# Side-chain requirements at the interface of a nanobody with a DUF3168 protein

A phenylalanine on one strand of the target, a DUF3168 domain-containing protein from Betaproteobacteria, was the most distinctive residue of the site: four side chains of the starting nanobody gathered around it.

Target sequence: MADPLAWEMALTRAEFLRLLPVAVGDAPFRIDGDGIVSNGGPPPWRIRLEDRPPRAFGPVGIPVLAVTLEVDADGAARDAFIARFLLGYQRAGG

Starting nanobody: QVQLVESGGGLVQVGGSLRLSCVVSGSVSSLIIMGWYRQAPGKRREMVADISSGGITEYAGSVKGRFTISRDNAKKTSYLQMNNVKPEDTGVYYCRLYGIIMYWGQGTQVTVSS

The two are predicted to dock like this:
Amino acid sequence: MADPLAWEMALTRAEFLRLLPVAVGDAPFRIDGDGIVSNGGPPPWRIRLEDRPPRAFGPVGIPVLAVTLEVDADGAARDAFIARFLLGYQRAGG
Amino acid sequence: QVQLVESGGGLVQVGGSLRLSCVVSGSVSSLIIMGWYRQAPGKRREMVADISSGGITEYAGSVKGRFTISRDNAKKTSYLQMNNVKPEDTGVYYCRLYGIIMYWGQGTQVTVSS
């Protein structure tokens, strides 16, 4: 079992989900409440989302979404998935 | 990947001044807010100051009037000017980056001595 990875993202849940297909390489998945599960592999993965209180900054709130990722892979396959996943969100932001 | 490099920490006398710097390196898409947090031994990490890309700032009440946050967007750098420091300011100071993915620095120690 690979250790889970966690981040906080300045995205709403809806924005996270909109970007997710590209971030996971157009692999099919299903959404089950706060959980998102790949439909198999390679590699199988699971994401859990938690909406956190927005960060207030002047008159606006910055969304805060806690994201936990589990990837059922090791070594290079795991690293490649994680790199693609993060790139999908880094590029979309810019 | 993305790295936050903090500098400027160290020993400072009560009533003195210290300037912390945090440089963001690596590929980041957008820097919405850059900030500083601190953690004293045995305490929770707490917000000290935040600054938006447009220059809007927020401060913890305990540091208002003594600390000033600023940023240089071209250099992707934030600065925390600490003036009139108190023993309560002792702790590890962490740079925080609010892009789409949020990052923490490794921390820099500030020790206020009499």

That residue, target Phe57, met Ile33 of the binder's CDR1 and Asp50, Ser52, Ile56 and Glu58 of CDR2. Meanwhile, CDR3 paired with the target backbone at Glu8 and Ala10 and reached the helix bearing Tyr89 and Gln90. Numbering is sequential along each chain and follows no antibody scheme.

All structures and effects on binding were computed by a model, and none was measured. Each candidate was compared with the parent, the best design up to that point.

## 1. I101T

The CDR3 mutation I101T weakened predicted binding. Binder Ile101 had nestled among target Trp7, Met9, Leu86, Tyr89 and Gln90, a largely hydrophobic patch between strand and helix. The candidate could not be placed reliably on the target, but the smaller, more polar threonine probably filled this patch poorly.

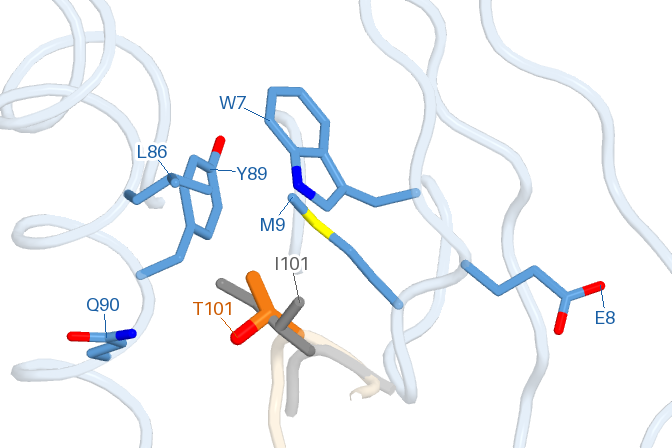
I101T beside target Trp7, Met9, Leu86 and Tyr89, with the old side chain gray, the new one orange and target residues blue. Each close-up shows one of several predicted models, with close polar atoms joined by dashes; only those that persist from model to model count as bonds in the text.

## 2. S29G, Y98L and Y103I

Combining S29G in CDR1 with Y98L and Y103I in CDR3 gave a candidate that underperformed in silico. Binder Ser29 and Tyr103 had both hydrogen-bonded to target Gln90, while Tyr98 grazed target Arg55. All three mutations removed a hydroxyl, but no dependable pose emerged and none could be blamed individually.

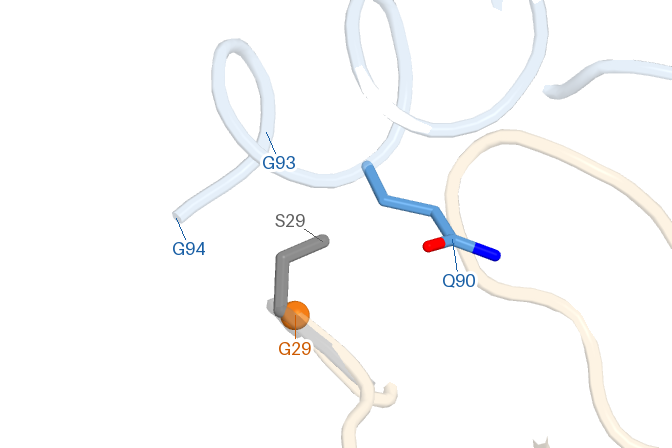
S29G, laid onto the parent's pose, near target Gln90, Gly93 and Gly94.

## 3. I33V, G99S and Y103R

With I33V in CDR1 and G99S and Y103R in CDR3, computed binding was essentially unchanged. Binder Val33 still touched target Ile62 but no longer Phe57, and Ser99, like the glycine, only brushed target Ala10. Binder Arg103 lost the tyrosine's hydrogen bond to target Gln90, suggesting that this bond was dispensable in this combination. The parent was retained.

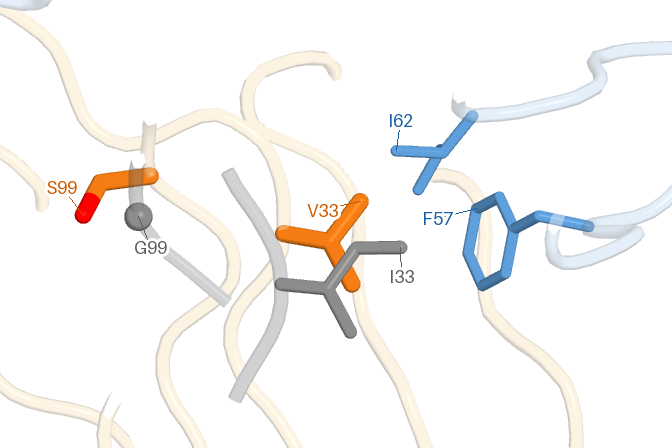
I33V and G99S, shown with target Phe57 and Ile62.

## 4. I56H, E58K and I101M

The modelled interface deteriorated when I56H and E58K in CDR2 accompanied I101M in CDR3. Binder Ile56 and Glu58 had rested against target Phe57, and Ile101 in the hydrophobic patch. Lysine may have been repelled by target Arg55, or flexible methionine may have fitted less snugly, but the uncertain pose left both possibilities open.

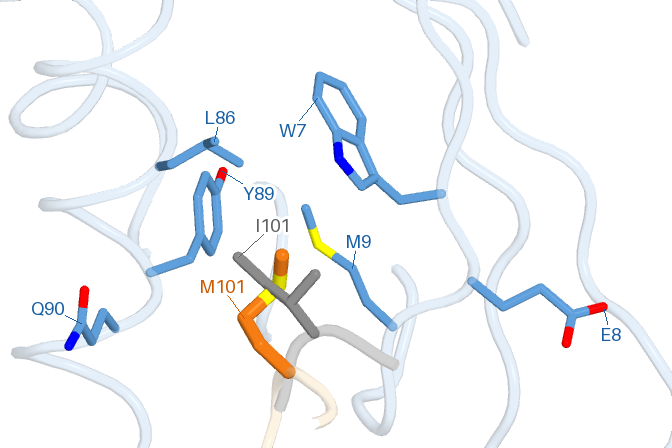
I101M among target Trp7, Met9, Leu86 and Tyr89.

## 5. M102H

Computed binding went down with M102H in CDR3. Binder Met102 had formed a backbone hydrogen bond with target Glu8 and lain against Glu8, Ala10 and Val64. The new contacts could not be established, although polar histidine was plausibly a poor match for these mostly aliphatic surfaces.

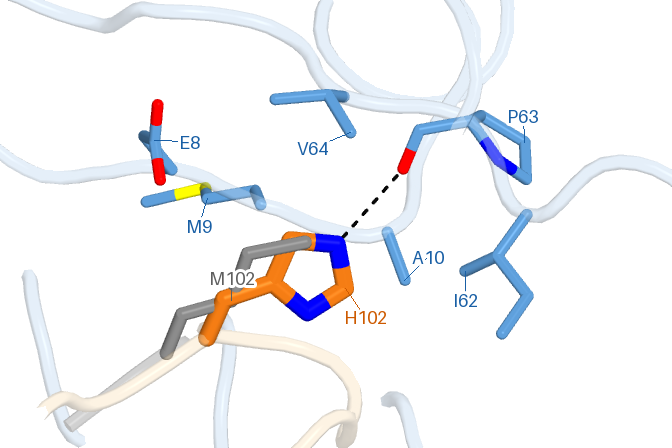
M102H near target Glu8, Ala10 and Val64.

## 6. M102F

Computed binding went up with M102F at the same position. Binder Phe102 preserved the backbone bond and the packing against target Glu8, Ala10 and Val64, and added contact with Met9. A broad nonpolar ring probably covered this surface better than either methionine or histidine. This candidate became the parent.

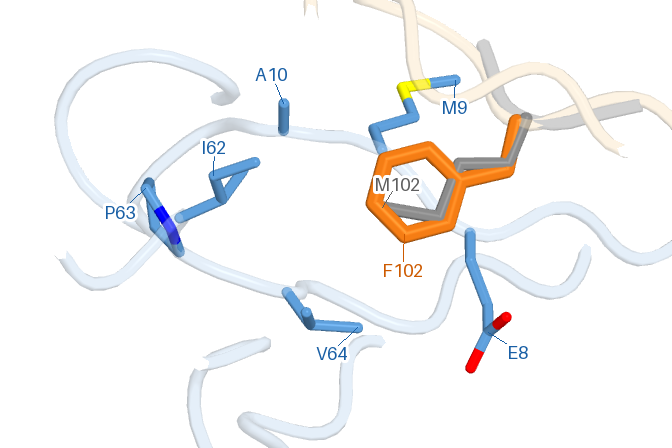
M102F near target Glu8, Met9, Ala10 and Val64.

## 7. R96K, I101Y and F102M

The CDR3 mutations R96K, I101Y and F102M together made predicted binding much weaker. In the parent, binder Arg96 formed a salt bridge with target Glu8, and Ile101 contacted target Trp7, Met9, Leu86 and Tyr89. No trustworthy pose was obtained. Restoring methionine presumably surrendered the preceding gain, while the shorter lysine and bulkier tyrosine may have added to the cost.

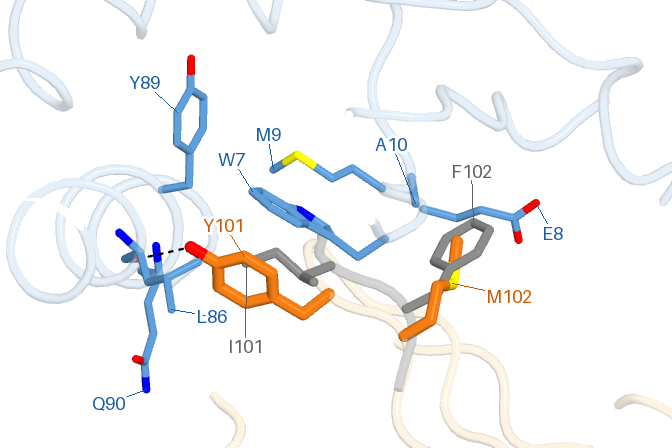
I101Y and F102M with target Trp7, Glu8, Met9, Ala10 and Tyr89.

## 8. E58D

The CDR2 mutation E58D was expected to reduce affinity. In this parent, binder Glu58 both touched target Phe57 and formed a salt bridge with Arg55. Aspartate, one methylene shorter, kept only the Phe57 contact, perhaps leaving a charge at the interface without a partner. A new contact between binder Ile100 and target Tyr89 did not compensate.

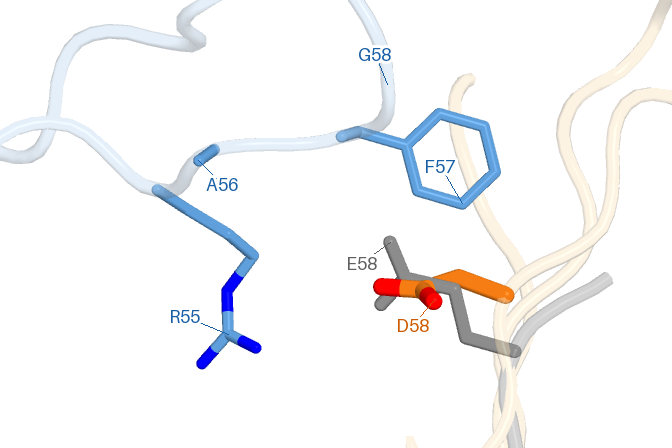
E58D beside target Arg55 and Phe57.

## 9. I33V, S52T and E58Q

The candidate carrying I33V in CDR1 with S52T and E58Q in CDR2 outperformed the parent in silico by a wide margin. Binder Val33 kept target Phe57 but released Ile62, while binder Thr52 and Ile56 shifted from Phe57 to target Val60 and Pro59, respectively. Gln58 only skimmed target Phe57 and Gly58, and binder positions 50 and 58 both lost their salt bridges to target Arg55. Further away, binder Ser29 gained a backbone hydrogen bond with target Gln90 and contact with Arg91.

CDR2 may have fitted better when spread over the target's nonpolar turn, with neutral glutamine needing no charged partner. No mutation could be credited alone, and all three were carried forward in the new parent.

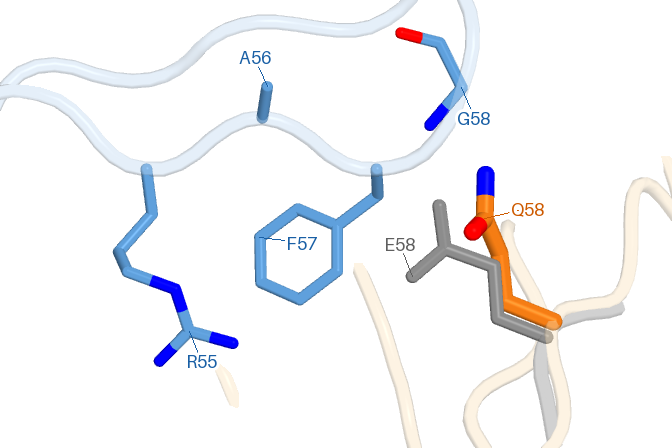
E58Q beside target Arg55, Phe57 and Gly58.

## 10. S29G

On its own, S29G in CDR1 left predicted binding about level, and the parent stayed. Glycine gave up the serine's hydrogen bonds to target Gln90 and its packing against Arg91. Neighbouring binder Ser30 formed new hydrogen bonds to the backbone of target Gly93, which may have offset the loss.

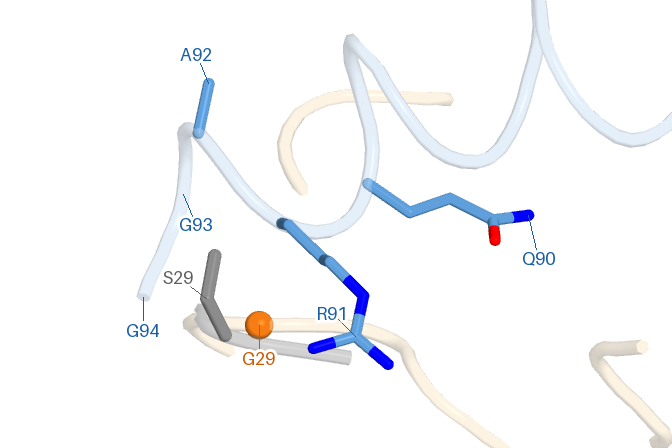
S29G near target Gln90, Arg91 and Gly93.

## 11. Y98V

With Y98V in CDR3, the modelled interface deteriorated sharply. Binder Tyr98 had by now acquired a hydrogen bond to target Arg55 and lay against Arg55, Phe57 and Ile62, whereas valine reached only Ile62. Binder Arg96 also ended up near the like-charged Arg55, and binder Ser29 and Thr52 lost contacts. The long aromatic side chain therefore appeared to support the wider arrangement.

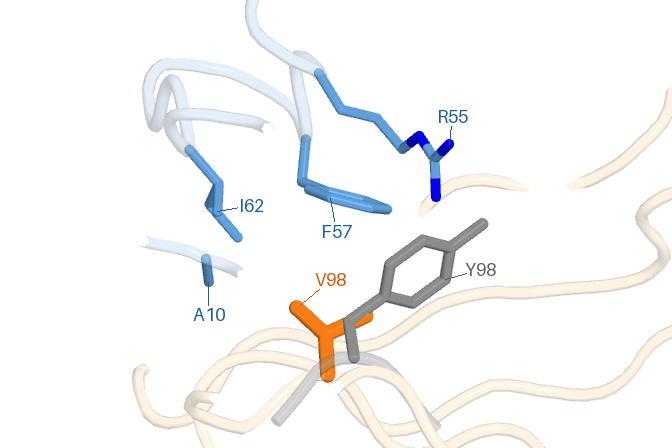
Y98V with target Arg55, Phe57 and Ile62.

## 12. I101Y

Introduced alone, I101Y in CDR3 was expected to reduce affinity greatly. Tyrosine kept target Trp7 and Met9, exchanged Tyr89 for Leu86 and Gln90, and hydrogen-bonded to the Leu86 backbone. Although CDR1 gained hydrogen bonds, binder Ser29 lost its backbone pairing with target Gln90, and binder Arg96 lost its salt bridge to target Glu8. Accommodating the large ring probably displaced more valuable interactions.

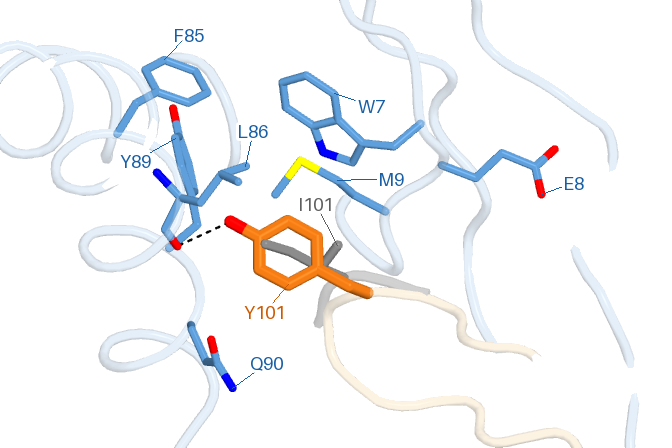
I101Y among target Trp7, Met9, Leu86, Tyr89 and Gln90.

## 13. S27N, S29G and R96Q

When S27N and S29G in CDR1 were joined by R96Q in CDR3, computed binding went down steeply. Binder position 27 remained peripheral, and Gly29 again lost the bonds to target Gln90. Binder Gln96 traded the salt bridge with target Glu8 for a hydrogen bond to Arg55, which lost its bond to binder Tyr98. Since S29G alone had been tolerated, R96Q was the likeliest cause, though it was never isolated.

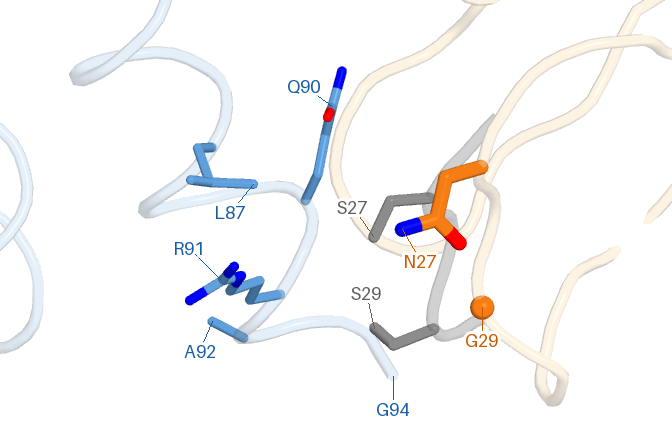
S27N and S29G near target Leu87, Gln90, Arg91 and Gly94.

## 14. Y98R

Predicted binding was far weaker with Y98R in CDR3. The mutation removed the ring that had spanned target Arg55, Phe57 and Ile62, and the complex could not be modelled with confidence. As with valine, lost aromatic packing was a plausible cause, here perhaps compounded by repulsion from Arg55.

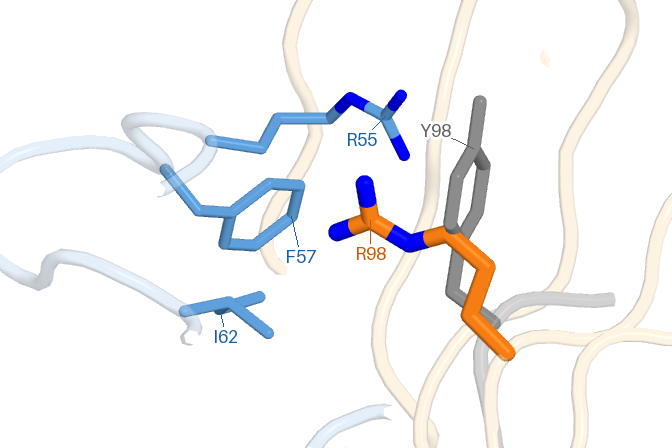
Y98R with target Arg55, Phe57 and Ile62.

## 15. S29W

The CDR1 candidate S29W performed much like the parent in silico and was not adopted. Tryptophan replaced the serine's hydrogen bonds with packing against target Gln90, Arg91 and Gly94, while binder Ser30 gained contact with target Gly93. Tolerance of both glycine and tryptophan suggested an adaptable edge of the interface.

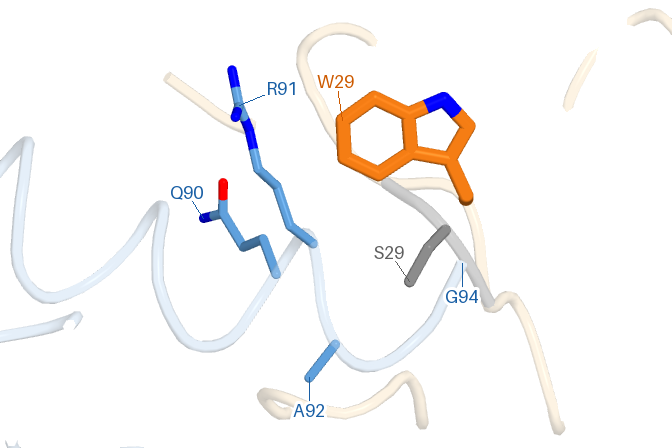
S29W near target Gln90, Arg91 and Gly94.

## 16. I100V

The CDR3 mutation I100V made no appreciable difference to computed binding. Valine retained the backbone hydrogen bond to target Ala10 and the contact with Leu11, and also touched Tyr89. Either branched hydrophobic residue seemed adequate, and the parent was kept.

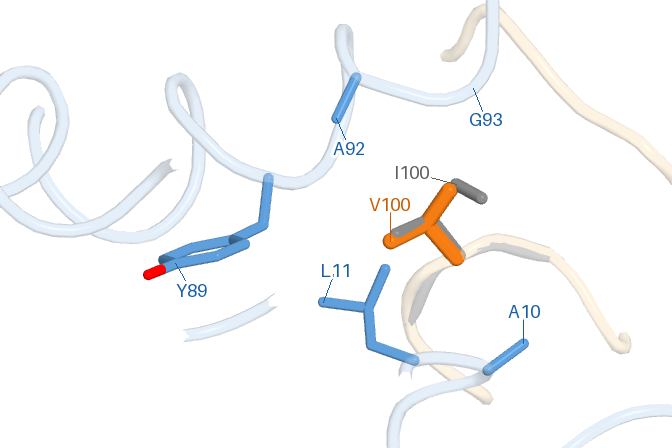
I100V beside target Ala10, Leu11 and Tyr89.

## The resulting design and the target's preferences

The best design was candidate 9, which carried I33V, S52T, E58Q and M102F. Its interface was modelled with confidence, and its predicted binding was far stronger than that of the starting nanobody.

Final nanobody: QVQLVESGGGLVQVGGSLRLSCVVSGSVSSLIVMGWYRQAPGKRREMVADITSGGITQYAGSVKGRFTISRDNAKKTSYLQMNNVKPEDTGVYYCRLYGIIFYWGQGTQVTVSS

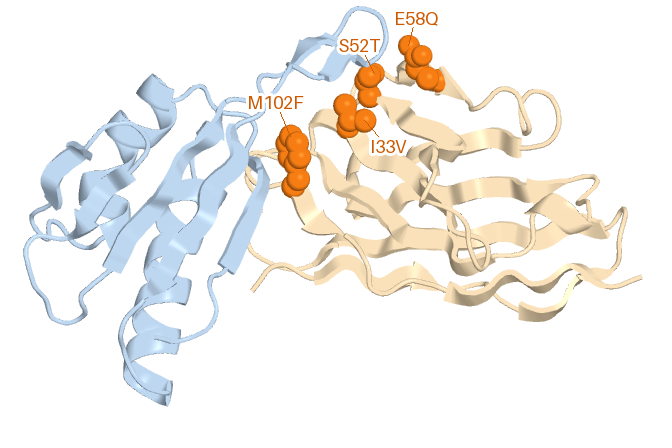
The final complex, with the target pale blue, the binder pale orange and the side chains that differ from the start as orange spheres.

The predictions favored a binder anchored by CDR3, with positions 100 and 102 paired to the target backbone at Ala10 and Glu8. They preferred isoleucine at 101 against target Trp7, Met9 and Tyr89, phenylalanine at 102 over target Met9, Ala10 and Val64, and tyrosine at 98 across target Arg55, Phe57 and Ile62. Arginine at 96, facing target Glu8, probably mattered as well. Around target Phe57 and the adjoining turn, they favored binder Val33, Thr52 and Gln58 as a set, whereas position 29 was permissive and position 100 accepted valine.

The changes to avoid, according to the same predictions, were a small polar or bulky aromatic residue at binder position 101, histidine at 102, a short or positively charged side chain at 98, aspartate at 58 and, less certainly, the replacement of Arg96.